# Antibody Fv swaps against a Leptospira DUF4240 protein

The target was a DUF4240 domain-containing protein from Leptospira: MSDAAEKFWQWFAKEHSAYSKIDRIDDEDRDRLFDELMDRLQEVNEEFYFEIAGEETGPQELTIITAGDESLYAEAERFVDLAPQIPGWEIFSSDHSQSEGFTLSYEGIEFDSEEIWFLPLENPQQPESFGLKVCIPDYESIADHPGLRTAVTILLETVLGEEEFPKEIQHFEVGPIPDDPDDEGCIELAELPDYLEWRKERENA

Starting Fv, with each chain numbered sequentially: VH: QVQLQESGPGLVKPSQTLSLTCSFSGFPLSTFGFGTGWIRQPSGKGLEWLAHIDWDDDKDYNPSLKSRLTISKDTSKNQVSLKITSVTAADTAVYFCARTLLFRRRSLSWGQGTLVTVSS VL: DIQMTQSTSSLSASVGDRVTITCRASQSISGELNWYQQKPGKAVKLLIYWASKLASGVPSRFSGSGSGTDYTLTISSLQQEDFATYFCQQTYSTVPTFGQGTKLEIK

Backbone model:
């Protein structure tokens, strides 16, 4: 995590320009550059892969890929956090949050995901069961809308994924945003996937 | 509204035990995911974290002071207490308590602080 | 223990200035860094958590950035009420240590 990661970033900080504008390099040279990057990356972790992307006029993007292996997300994120700032490059891990801002429109209800909070609801009789109160702006204007629960279900499915939502959320309520949501213990909706992971790790400790 | 109030003796003699209490209003200490930390600030100096107790009674202490510190919680009184044994002049500081959300750990609410002076 | 260093103990600035305050960790803390504001006679206030997330009710002129060991707090256009002492805190380890503080004073 450690020494190998620092060696990789020191190397990439020196050699990054060779990886810029990859579409302008002949196939033989590109293969050699990719092989070297892969070799050095796999000294950090054998299950890390990469993607390089970027437009001619924008920054290049290096994304560390874990091929959907969720057990590696924390390690990949820590590895990316060790990256120095490199001119012309943005460095990402593959576990980018699905909670990038989005808007949802459903039967006249509109949600901006960045304006929504949740309050965890714990059941002491079933500590493995997780519920939450979804806190939305202007709740009173839509509280009686017959599609409200469906809209919030779609919202949660968008944040968590359709397969994961029913596994993670055993129940939910909908309500207004409190006057001071941080003070009440509310958490921004964008953080829900990370919250669920934190909660699971705490249970295993 | 959540409010925290520290209370302490004001003046303590060297070698005695310093006892501090943090009283919460508007927030139950049993609330999942939250805890209470103690932080002190000697005059003209920075903040030094001392101890933390969570909703589930798990405790953490500053290792350099651990042998002298005891943190405890009384949920029925909604109070958190900190004891520091064998005090010296180096323990003179303003003592703060803070309500901490453990997910992406951060101290959301702080008390105003209470000054404790250790002097003979 | 992870040591947090705020190399500047005092900063002078004028209303309307852009101000940056820096904080360095003795090891990578993976973005687990908070910024707090302390004013005399008032409770300490959380400004930024997890390096860049704005706490509820904090004006948008405050922002945080950084990764690895190096972090900054930026005030884009300084207001009269922003003169205070600013502390960083890492929460990566079980013992969450603070920087020494940077006092922001009126020029």
């Amino acid at each position: 995590m450690s020494d190998a990661a620092e060696k990789f970033w020191q190397w990439f900080a020196k050699e990054h320009s060779a990886y810029s504008k990859i579409d302008r390099i002949d196939d033989e040279d590109r293969d050699r550059l990719f092989d070297e990057l892969m070799d050095r990356l796999q000294e950090v972790n054998e299950e890390f892969y990469f993607e390089i992307a970027g437009e001619e006029t924008g920054p290049q993007e290096l994304t560390i890929i874990t091929a959907g292996d969720e057990s590696l997300y924390a390690e990949a994120e820590r590895f990316v956090d060790l990256a120095p700032q490199i001119p012309g490059w943005e460095i990402f891990s593959s576990d980018h949050s699905q909670s990038e801002g989005f808007t949802l429109s459903y039967e006249g209800i509109e949600f901006d995901s960045e304006e929504i909070w949740f309050l965890p609801l714990e059941n002491p009789q079933q500590p493995e069961s997780f519920g939450l109160k979804v806190c939305i702006p202007d709740y009173e204007s839509i509280a009686d809308h017959p599609g409200l629960r469906t809209a919030v279900t779609i919202l949660l499915e968008t944040v968590l994924g359709e397969e994961e939502f029913p596994k993670e959320i055993q129940h939910f309520e909908v309500g207004p945003i409190p006057d001071d949501p941080d003070d009440e213990g509310c958490i921004e909706l964008a953080e829900l996937p990370d919250y669920l992971e934190w909660r699971k790790e705490r249970e295993n400790a | 509204q959540v409010q925290l109030q520290e209370s302490g003796p004001g003046l303590v003699k060297p070698s005695q035990t310093l006892s501090l209490t943090c009283s919460f209003s508007g927030f139950p200490l049993s609330t999942f995911g939250f805890g209470t930390g103690w932080i002190r600030q000697p005059s003209g100096k920075g903040l030094e974290w001392l101890a933390h107790i969570d909703w589930d009674d798990d405790k953490d202490y500053n290792p350099s002071l651990k042998s002298r510190l005891t943190i405890s919680k009384d949920t029925s009184k909604n109070q958190v207490s900190l004891k520091i044994t064998s005090v010296t002049a180096a323990d003179t500081a303003v003592y703060f308590c803070a309500r901490t959300l453990l997910f992406r750990r951060r101290s959301l609410s702080w008390g105003q602080g209470t000054l404790v002076t250790v002097s003979s | 223990d992870i040591q947090m260093t705020q190399s500047t103990s005092s900063l002078s600035a004028s209303v309307g200035d852009r101000v940056t305050i820096t904080c360095r960790a003795s090891q990578s803390i993976s973005g687990e860094l908070n910024w707090y504001q302390q004013k005399p006679g008032k409770a300490v206030k959380l400004l930024i958590y997890w390096a860049s997330k704005l706490a509820s009710g904090v004006p948008s002129r405050f922002s945080g950035s950084g990764s690895g060991t190096d972090y900054t707090l930026t005030i884009s256009s300084l207001q009269q009420e922003d003169f205070a002492t600013y502390f960083c805190q890492q929460t990566y380890s079980t013992v969450p240590t603070f920087g020494q503080g940077t006092k922001l004073e009126i020029k």

All structures and binding effects here were computed, not measured.

## CDR-H3 and the loops around it

The first mutant combined VH Phe103→Ser with VL Leu54→Val. Phe103 lay against target Ile187, Glu191, Asp194, Tyr195 and Trp198, while Leu54 only grazed target Glu188. The predicted outcome was a steep decline in binding. No reliable bound structure emerged, probably because serine could not fill the space left by the ring, although the VL swap may have contributed.

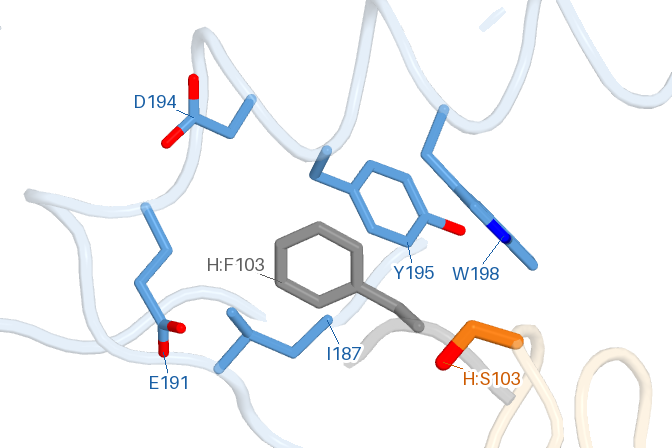
VH Phe103→Ser laid onto the parent's pose (old side chain gray, new orange), with target Ile187, Glu191, Asp194, Tyr195 and Trp198 in blue. Throughout, dashed lines are the polar contacts of just the one model drawn; the text follows the consensus of the predictions, so the two can differ.

Next came VH Trp55→Tyr and VL Lys53→Phe, whose original side chains rested on target Arg202 and Glu191, respectively. Predicted affinity turned out about the same, and neither swap was kept. Tyr55 stayed against Arg202 and added a hydrogen bond, whereas Phe53 hardly reached Glu191. The effects may have been small or may have cancelled.

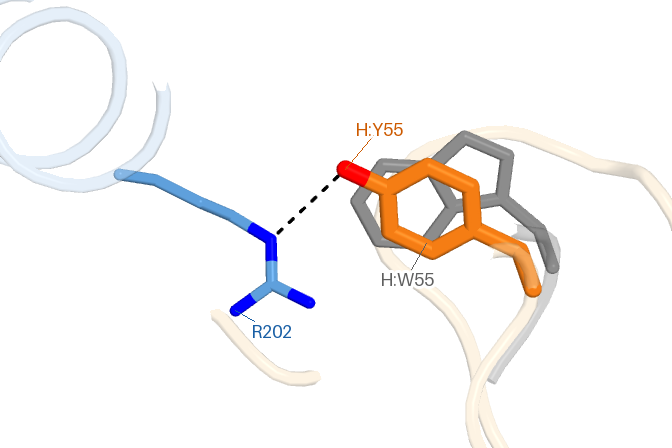
VH Trp55→Tyr beside target Arg202.

VH Phe32→Met and VH Asp54→Leu replaced a ring touching target Glu122 and Trp198 and a carboxylate salt-bridged to target Arg202. The computed call was a loss. Met32 held only Glu122, and Leu54 merely brushed Arg202. VH Asp56 took over the salt bridge, but that apparently did not make up for the lost contacts.

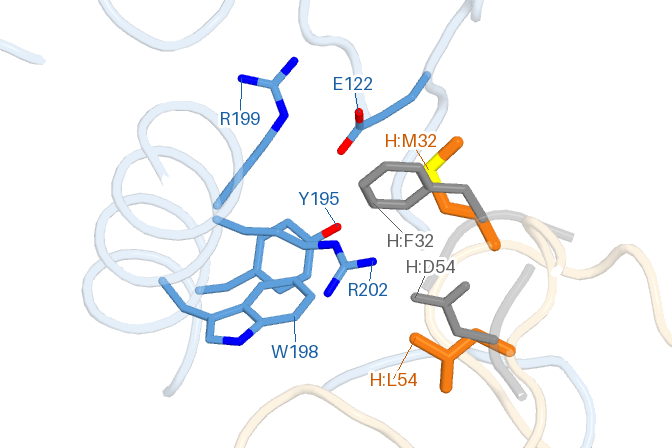
VH Phe32→Met and Asp54→Leu near target Glu122, Trp198 and Arg202.

VH Arg104→Tyr was paired with VL Tyr49→Thr. Arg104 formed salt bridges with target Glu191 and Asp194, and the framework residue Tyr49 hydrogen-bonded to the same glutamate. The prediction flagged a large affinity loss. The mutant could not be placed on the target with confidence, plausibly because these helical acids had lost both a countercharge and a well-placed hydroxyl.

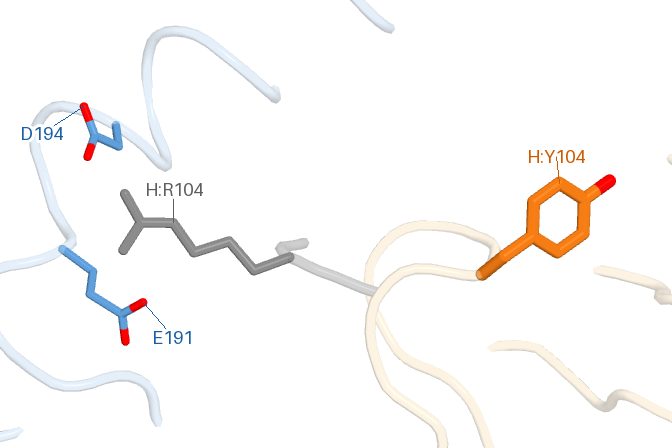
VH Arg104→Tyr superimposed on the parent's pose, with target Glu191 and Asp194.

Another mutant carried VH Ser107→Met and VL Lys53→Leu. Ser107 had no lasting target contact, and Lys53 leaned on target Glu191. The result was a sharp decline in modelled binding, with no dependable pose. The contacts did not explain it. Since VL position 53 had accepted phenylalanine, I suspected that methionine disturbed CDR-H3, but neither swap was tested alone.

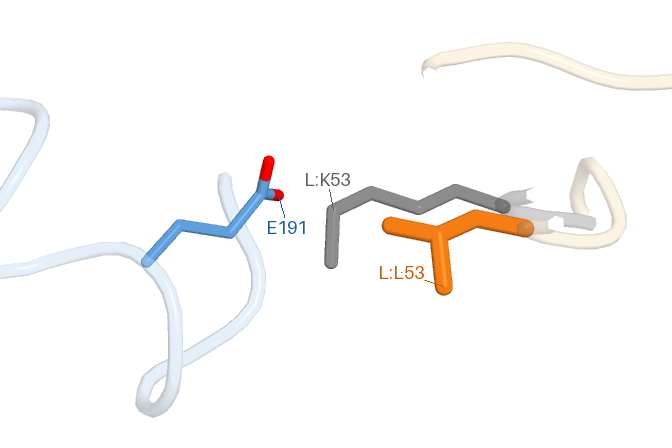
VL Lys53→Leu overlaid on the parent's pose beside target Glu191.

Still on the starting Fv, VH Trp55→Tyr was tried with VH Leu101→Phe. Trp55 sat against target Arg202, and Leu101 just reached target Ile187. Predicted affinity came out higher, and this mutant became the parent sequence. Tyr55 hydrogen-bonded to Arg202, while Phe101 settled onto Ile187. Fuller hydrophobic contact from the larger ring seemed the likelier cause, given the earlier neutral mutant containing Tyr55, though that comparison did not isolate it.

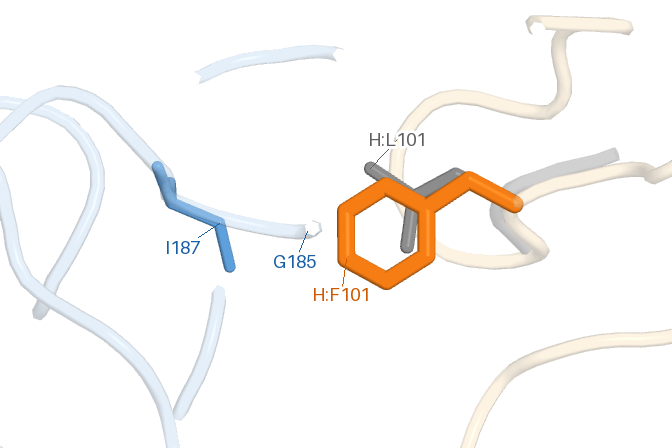
VH Leu101→Phe with target Gly185 and Ile187.

Three VH swaps followed: Asp54→Asn, Leu102→His and Leu108→Val. Asp54 paired with target Arg202, Leu102 touched target Trp198, and Leu108 touched target Asp182. The computed verdict was a heavy loss. Asn54 made no stable contact, His102 remained on Trp198, and Val108 only skimmed target Asp182 and Asp183. Although VH Phe101 picked up target Gly185, the missing charge pair and reduced hydrophobic contact probably outweighed that.

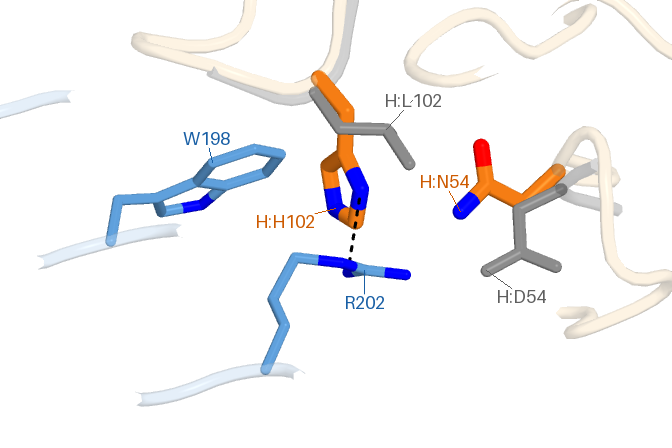
VH Leu102→His and Asp54→Asn with target Trp198 and Arg202.

## The VL side of the interface

VH Arg104→His came with VL Lys53→Tyr and VL Ser56→Asp. In the parent sequence, Arg104 formed salt bridges to target Glu191 and Asp194, Lys53 also paired with Glu191, and Ser56 hydrogen-bonded to target Asp180 and Asp182. This set was flagged for a large drop in expected affinity. His104 managed only a hydrogen bond to Glu191, which Tyr53 scarcely touched. Asp56 retained the backbone hydrogen bond to Asp182 but put a negative charge beside both target aspartates. Lost attraction and added repulsion likely acted together.

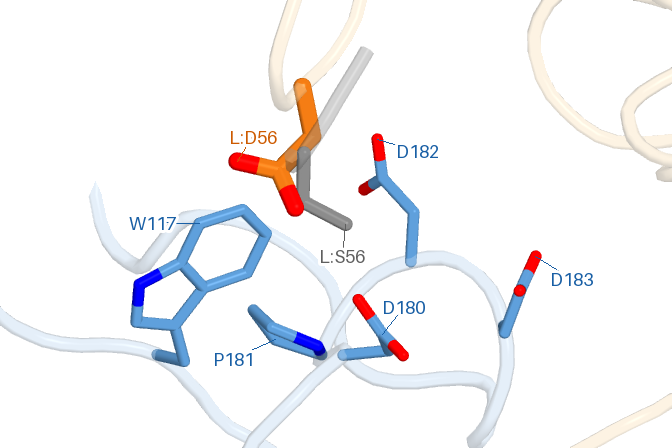
VL Ser56→Asp near target Asp180, Pro181 and Asp182.

VL Ser30→Gly changed a CDR-L1 residue with no persistent target contact. The predicted outcome was essentially no change, and the parent sequence stayed. Glycine made no steady contact either, which suggested that this position lay outside the binding surface.

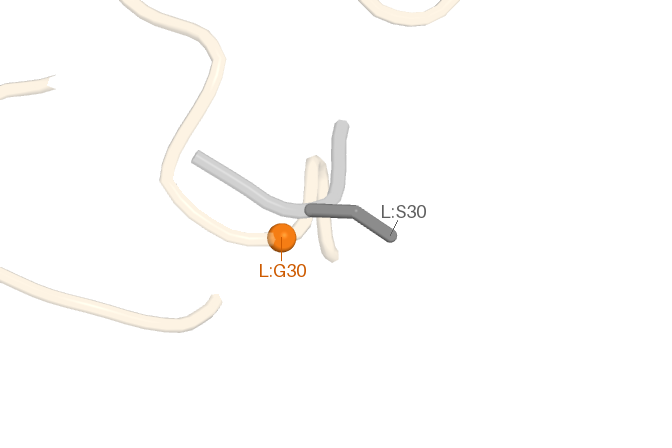
VL Ser30→Gly, with no target residue close enough to show.

VL Ala55→Ile altered a CDR-L2 residue that grazed target Asp182. Modelled affinity turned out higher, so the swap joined the parent sequence. Ile55 pressed against Asp182, taking over a packing contact from VL Ser56. VH Phe101 also gained packing against target Gly185, as did VH Arg104 against target Glu191. The larger side chain probably filled a gap and helped seat the neighboring loops.

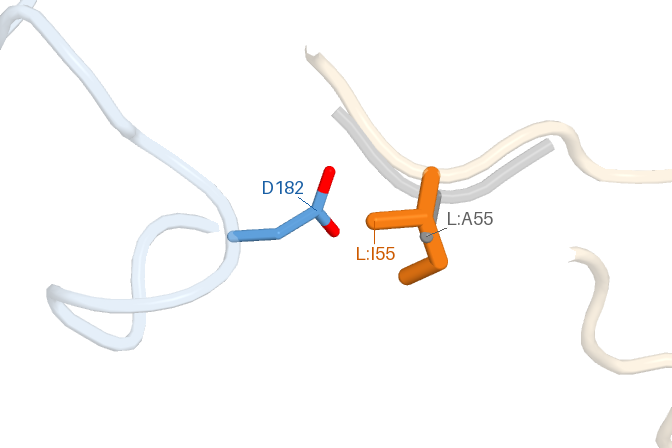
VL Ala55→Ile next to target Asp182.

## CDR-H3 and CDR-H1

VH Phe101→Asp replaced the ring lying on target Gly185 and Ile187. The predicted binding call was a loss. Asp101 had no stable partner, and VH Arg104 stopped packing against target Asp194, although VH Arg106 gained a salt bridge to target Asp182. A short carboxylate presumably suited this nonpolar spot poorly, consistent with the earlier gain when phenylalanine replaced leucine.

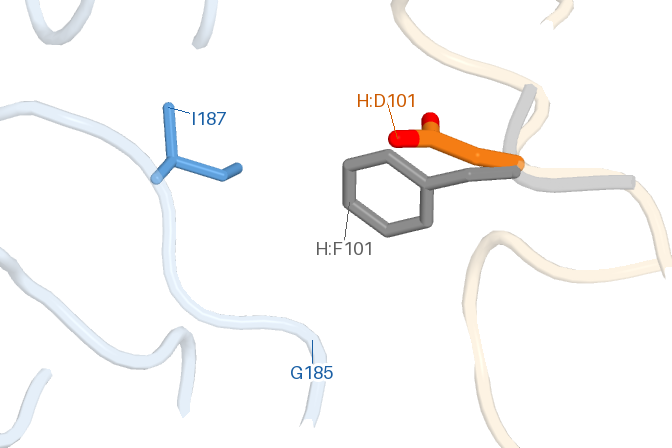
VH Phe101→Asp with target Gly185 and Ile187.

VH Phe32→His, Leu102→Tyr and Phe103→Glu were made together. All three original residues touched target Trp198. Phe32 also reached target Glu122, and Phe103 covered target Ile187, Glu191, Asp194 and Tyr195. The calculation flagged a severe affinity loss. It gave no trustworthy pose, so the blame remained uncertain, but replacing a central ring with an acid beside two target acids was the obvious suspect.

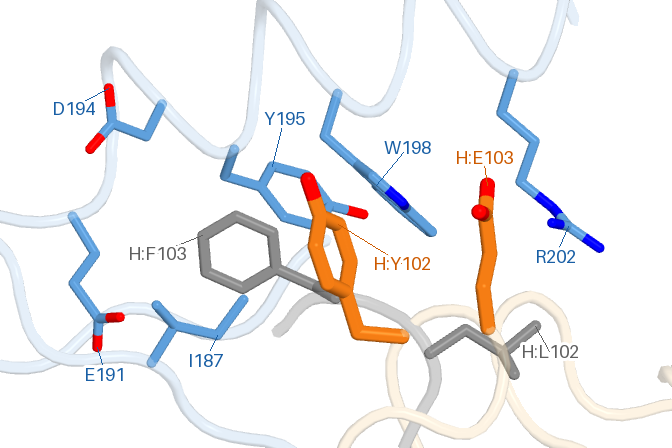
VH Phe103→Glu and Leu102→Tyr laid onto the parent's pose, near target Ile187, Glu191, Asp194, Tyr195 and Trp198.

The next mutant combined VH Gly33→Arg, VH Ser109→Lys and VL Lys53→His. Gly33 lightly touched target Trp198, Ser109 hydrogen-bonded to target Asp183, and Lys53 rested on target Glu191. The computed outcome was no real change, and the swaps were dropped. Arg33 formed a salt bridge with target Glu122, hydrogen-bonded to target Tyr195 and lay against Trp198, but it also approached the positively charged target Arg199 and Arg202. Lys109 and His53 barely reached their partners. VL Tyr49 gained packing, while VH Tyr55 and VL Ser56 lost hydrogen bonds to target Arg202 and Asp180, respectively. The gains and costs may have balanced.

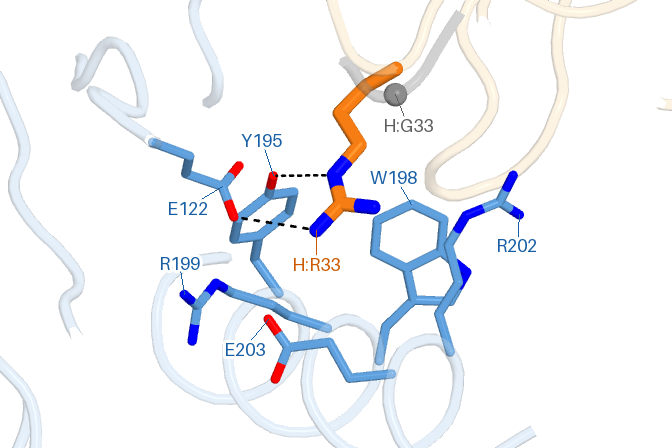
VH Gly33→Arg among target Glu122, Tyr195, Trp198, Arg199 and Arg202.

VH Gly33→Leu and VH Phe34→Trp were then tried with VL Ser30→Gly. Gly33 and Phe34 made only glancing contact with target Trp198 and Gly185, respectively, and Ser30 had no steady partner. Predicted affinity came out higher, and all three swaps entered the parent sequence. Leu33 nestled against target Pro120, Tyr195 and Trp198, while Trp34 covered target Asp183 and Gly185. VH Phe32 gained target Pro120 and Leu121, though VH Tyr55 lost its hydrogen bond to target Arg202. Because Ser30→Gly had been neutral alone, the VH pair likely supplied the gain by adding packing without a charge conflict.

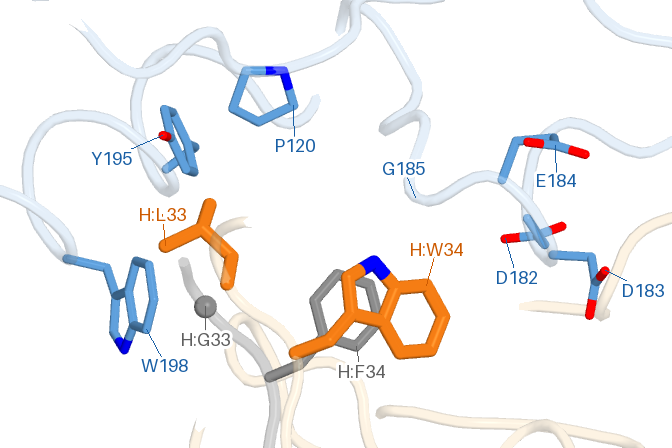
VH Gly33→Leu and Phe34→Trp with target Pro120, Asp183, Gly185, Tyr195 and Trp198.

VH Arg105→Gln changed a CDR-H3 residue that had no consistent target contact. It was flagged as a possible no-op for predicted affinity and was not kept. Gln105 found no partner either, which suggested that positive charge in this loop mattered mainly where it met a target acid.

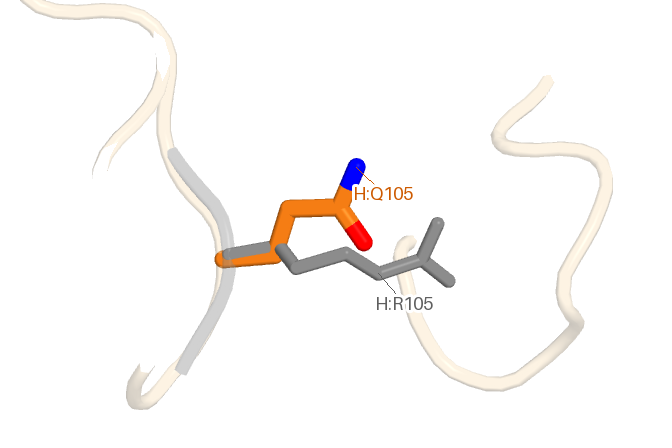
VH Arg105→Gln, with no target residue near enough to draw.

## The interface as a whole

The best design carried VH Gly33→Leu, Phe34→Trp, Trp55→Tyr and Leu101→Phe, plus VL Ser30→Gly and Ala55→Ile. It was predicted to bind far better than the starting Fv, with a confidently modelled interface.

Its sequence was: VH: QVQLQESGPGLVKPSQTLSLTCSFSGFPLSTFLWGTGWIRQPSGKGLEWLAHIDYDDDKDYNPSLKSRLTISKDTSKNQVSLKITSVTAADTAVYFCARTFLFRRRSLSWGQGTLVTVSS VL: DIQMTQSTSSLSASVGDRVTITCRASQSIGGELNWYQQKPGKAVKLLIYWASKLISGVPSRFSGSGSGTDYTLTISSLQQEDFATYFCQQTYSTVPTFGQGTKLEIK

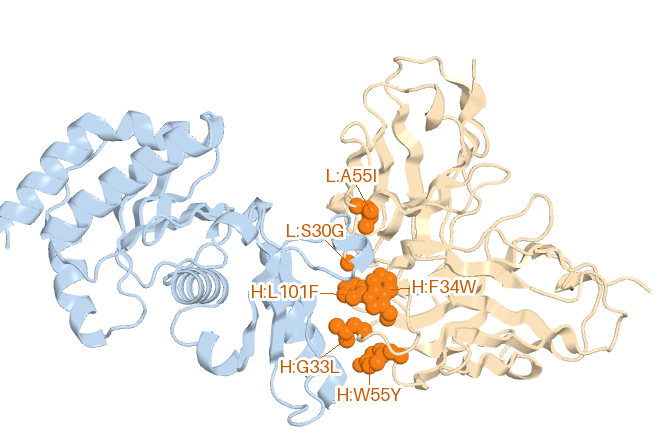
The final complex, with the target pale blue, the Fv pale orange and side chains that differ from the start as orange spheres.

The predictions favored hydrophobic cover over target Pro120, Ile187, Tyr195 and Trp198, supplied by rings at VH 32, 101 and 103 and leucines at VH 33 and 102. They also favored larger, uncharged side chains where contact with the target's Asp182–Gly185 stretch was marginal, as with VH Trp34 and VL Ile55.

Around that core, the preferred designs kept matched polar partners: VH Arg104 for target Glu191 and Asp194, VL Tyr49 for target Glu191, VH Asp54 for target Arg202, and VL Ser56 for target Asp180 and Asp182. VH Arg99 and Arg106 also paired with target acids but were never varied.

Much of this evidence came from combined swaps. With that caveat, the predictions argued against shrinking VH Phe103, neutralizing the salt bridges at VH 54 and 104, or placing acids at VH 101, VH 103 or VL 56 against this already acidic surface.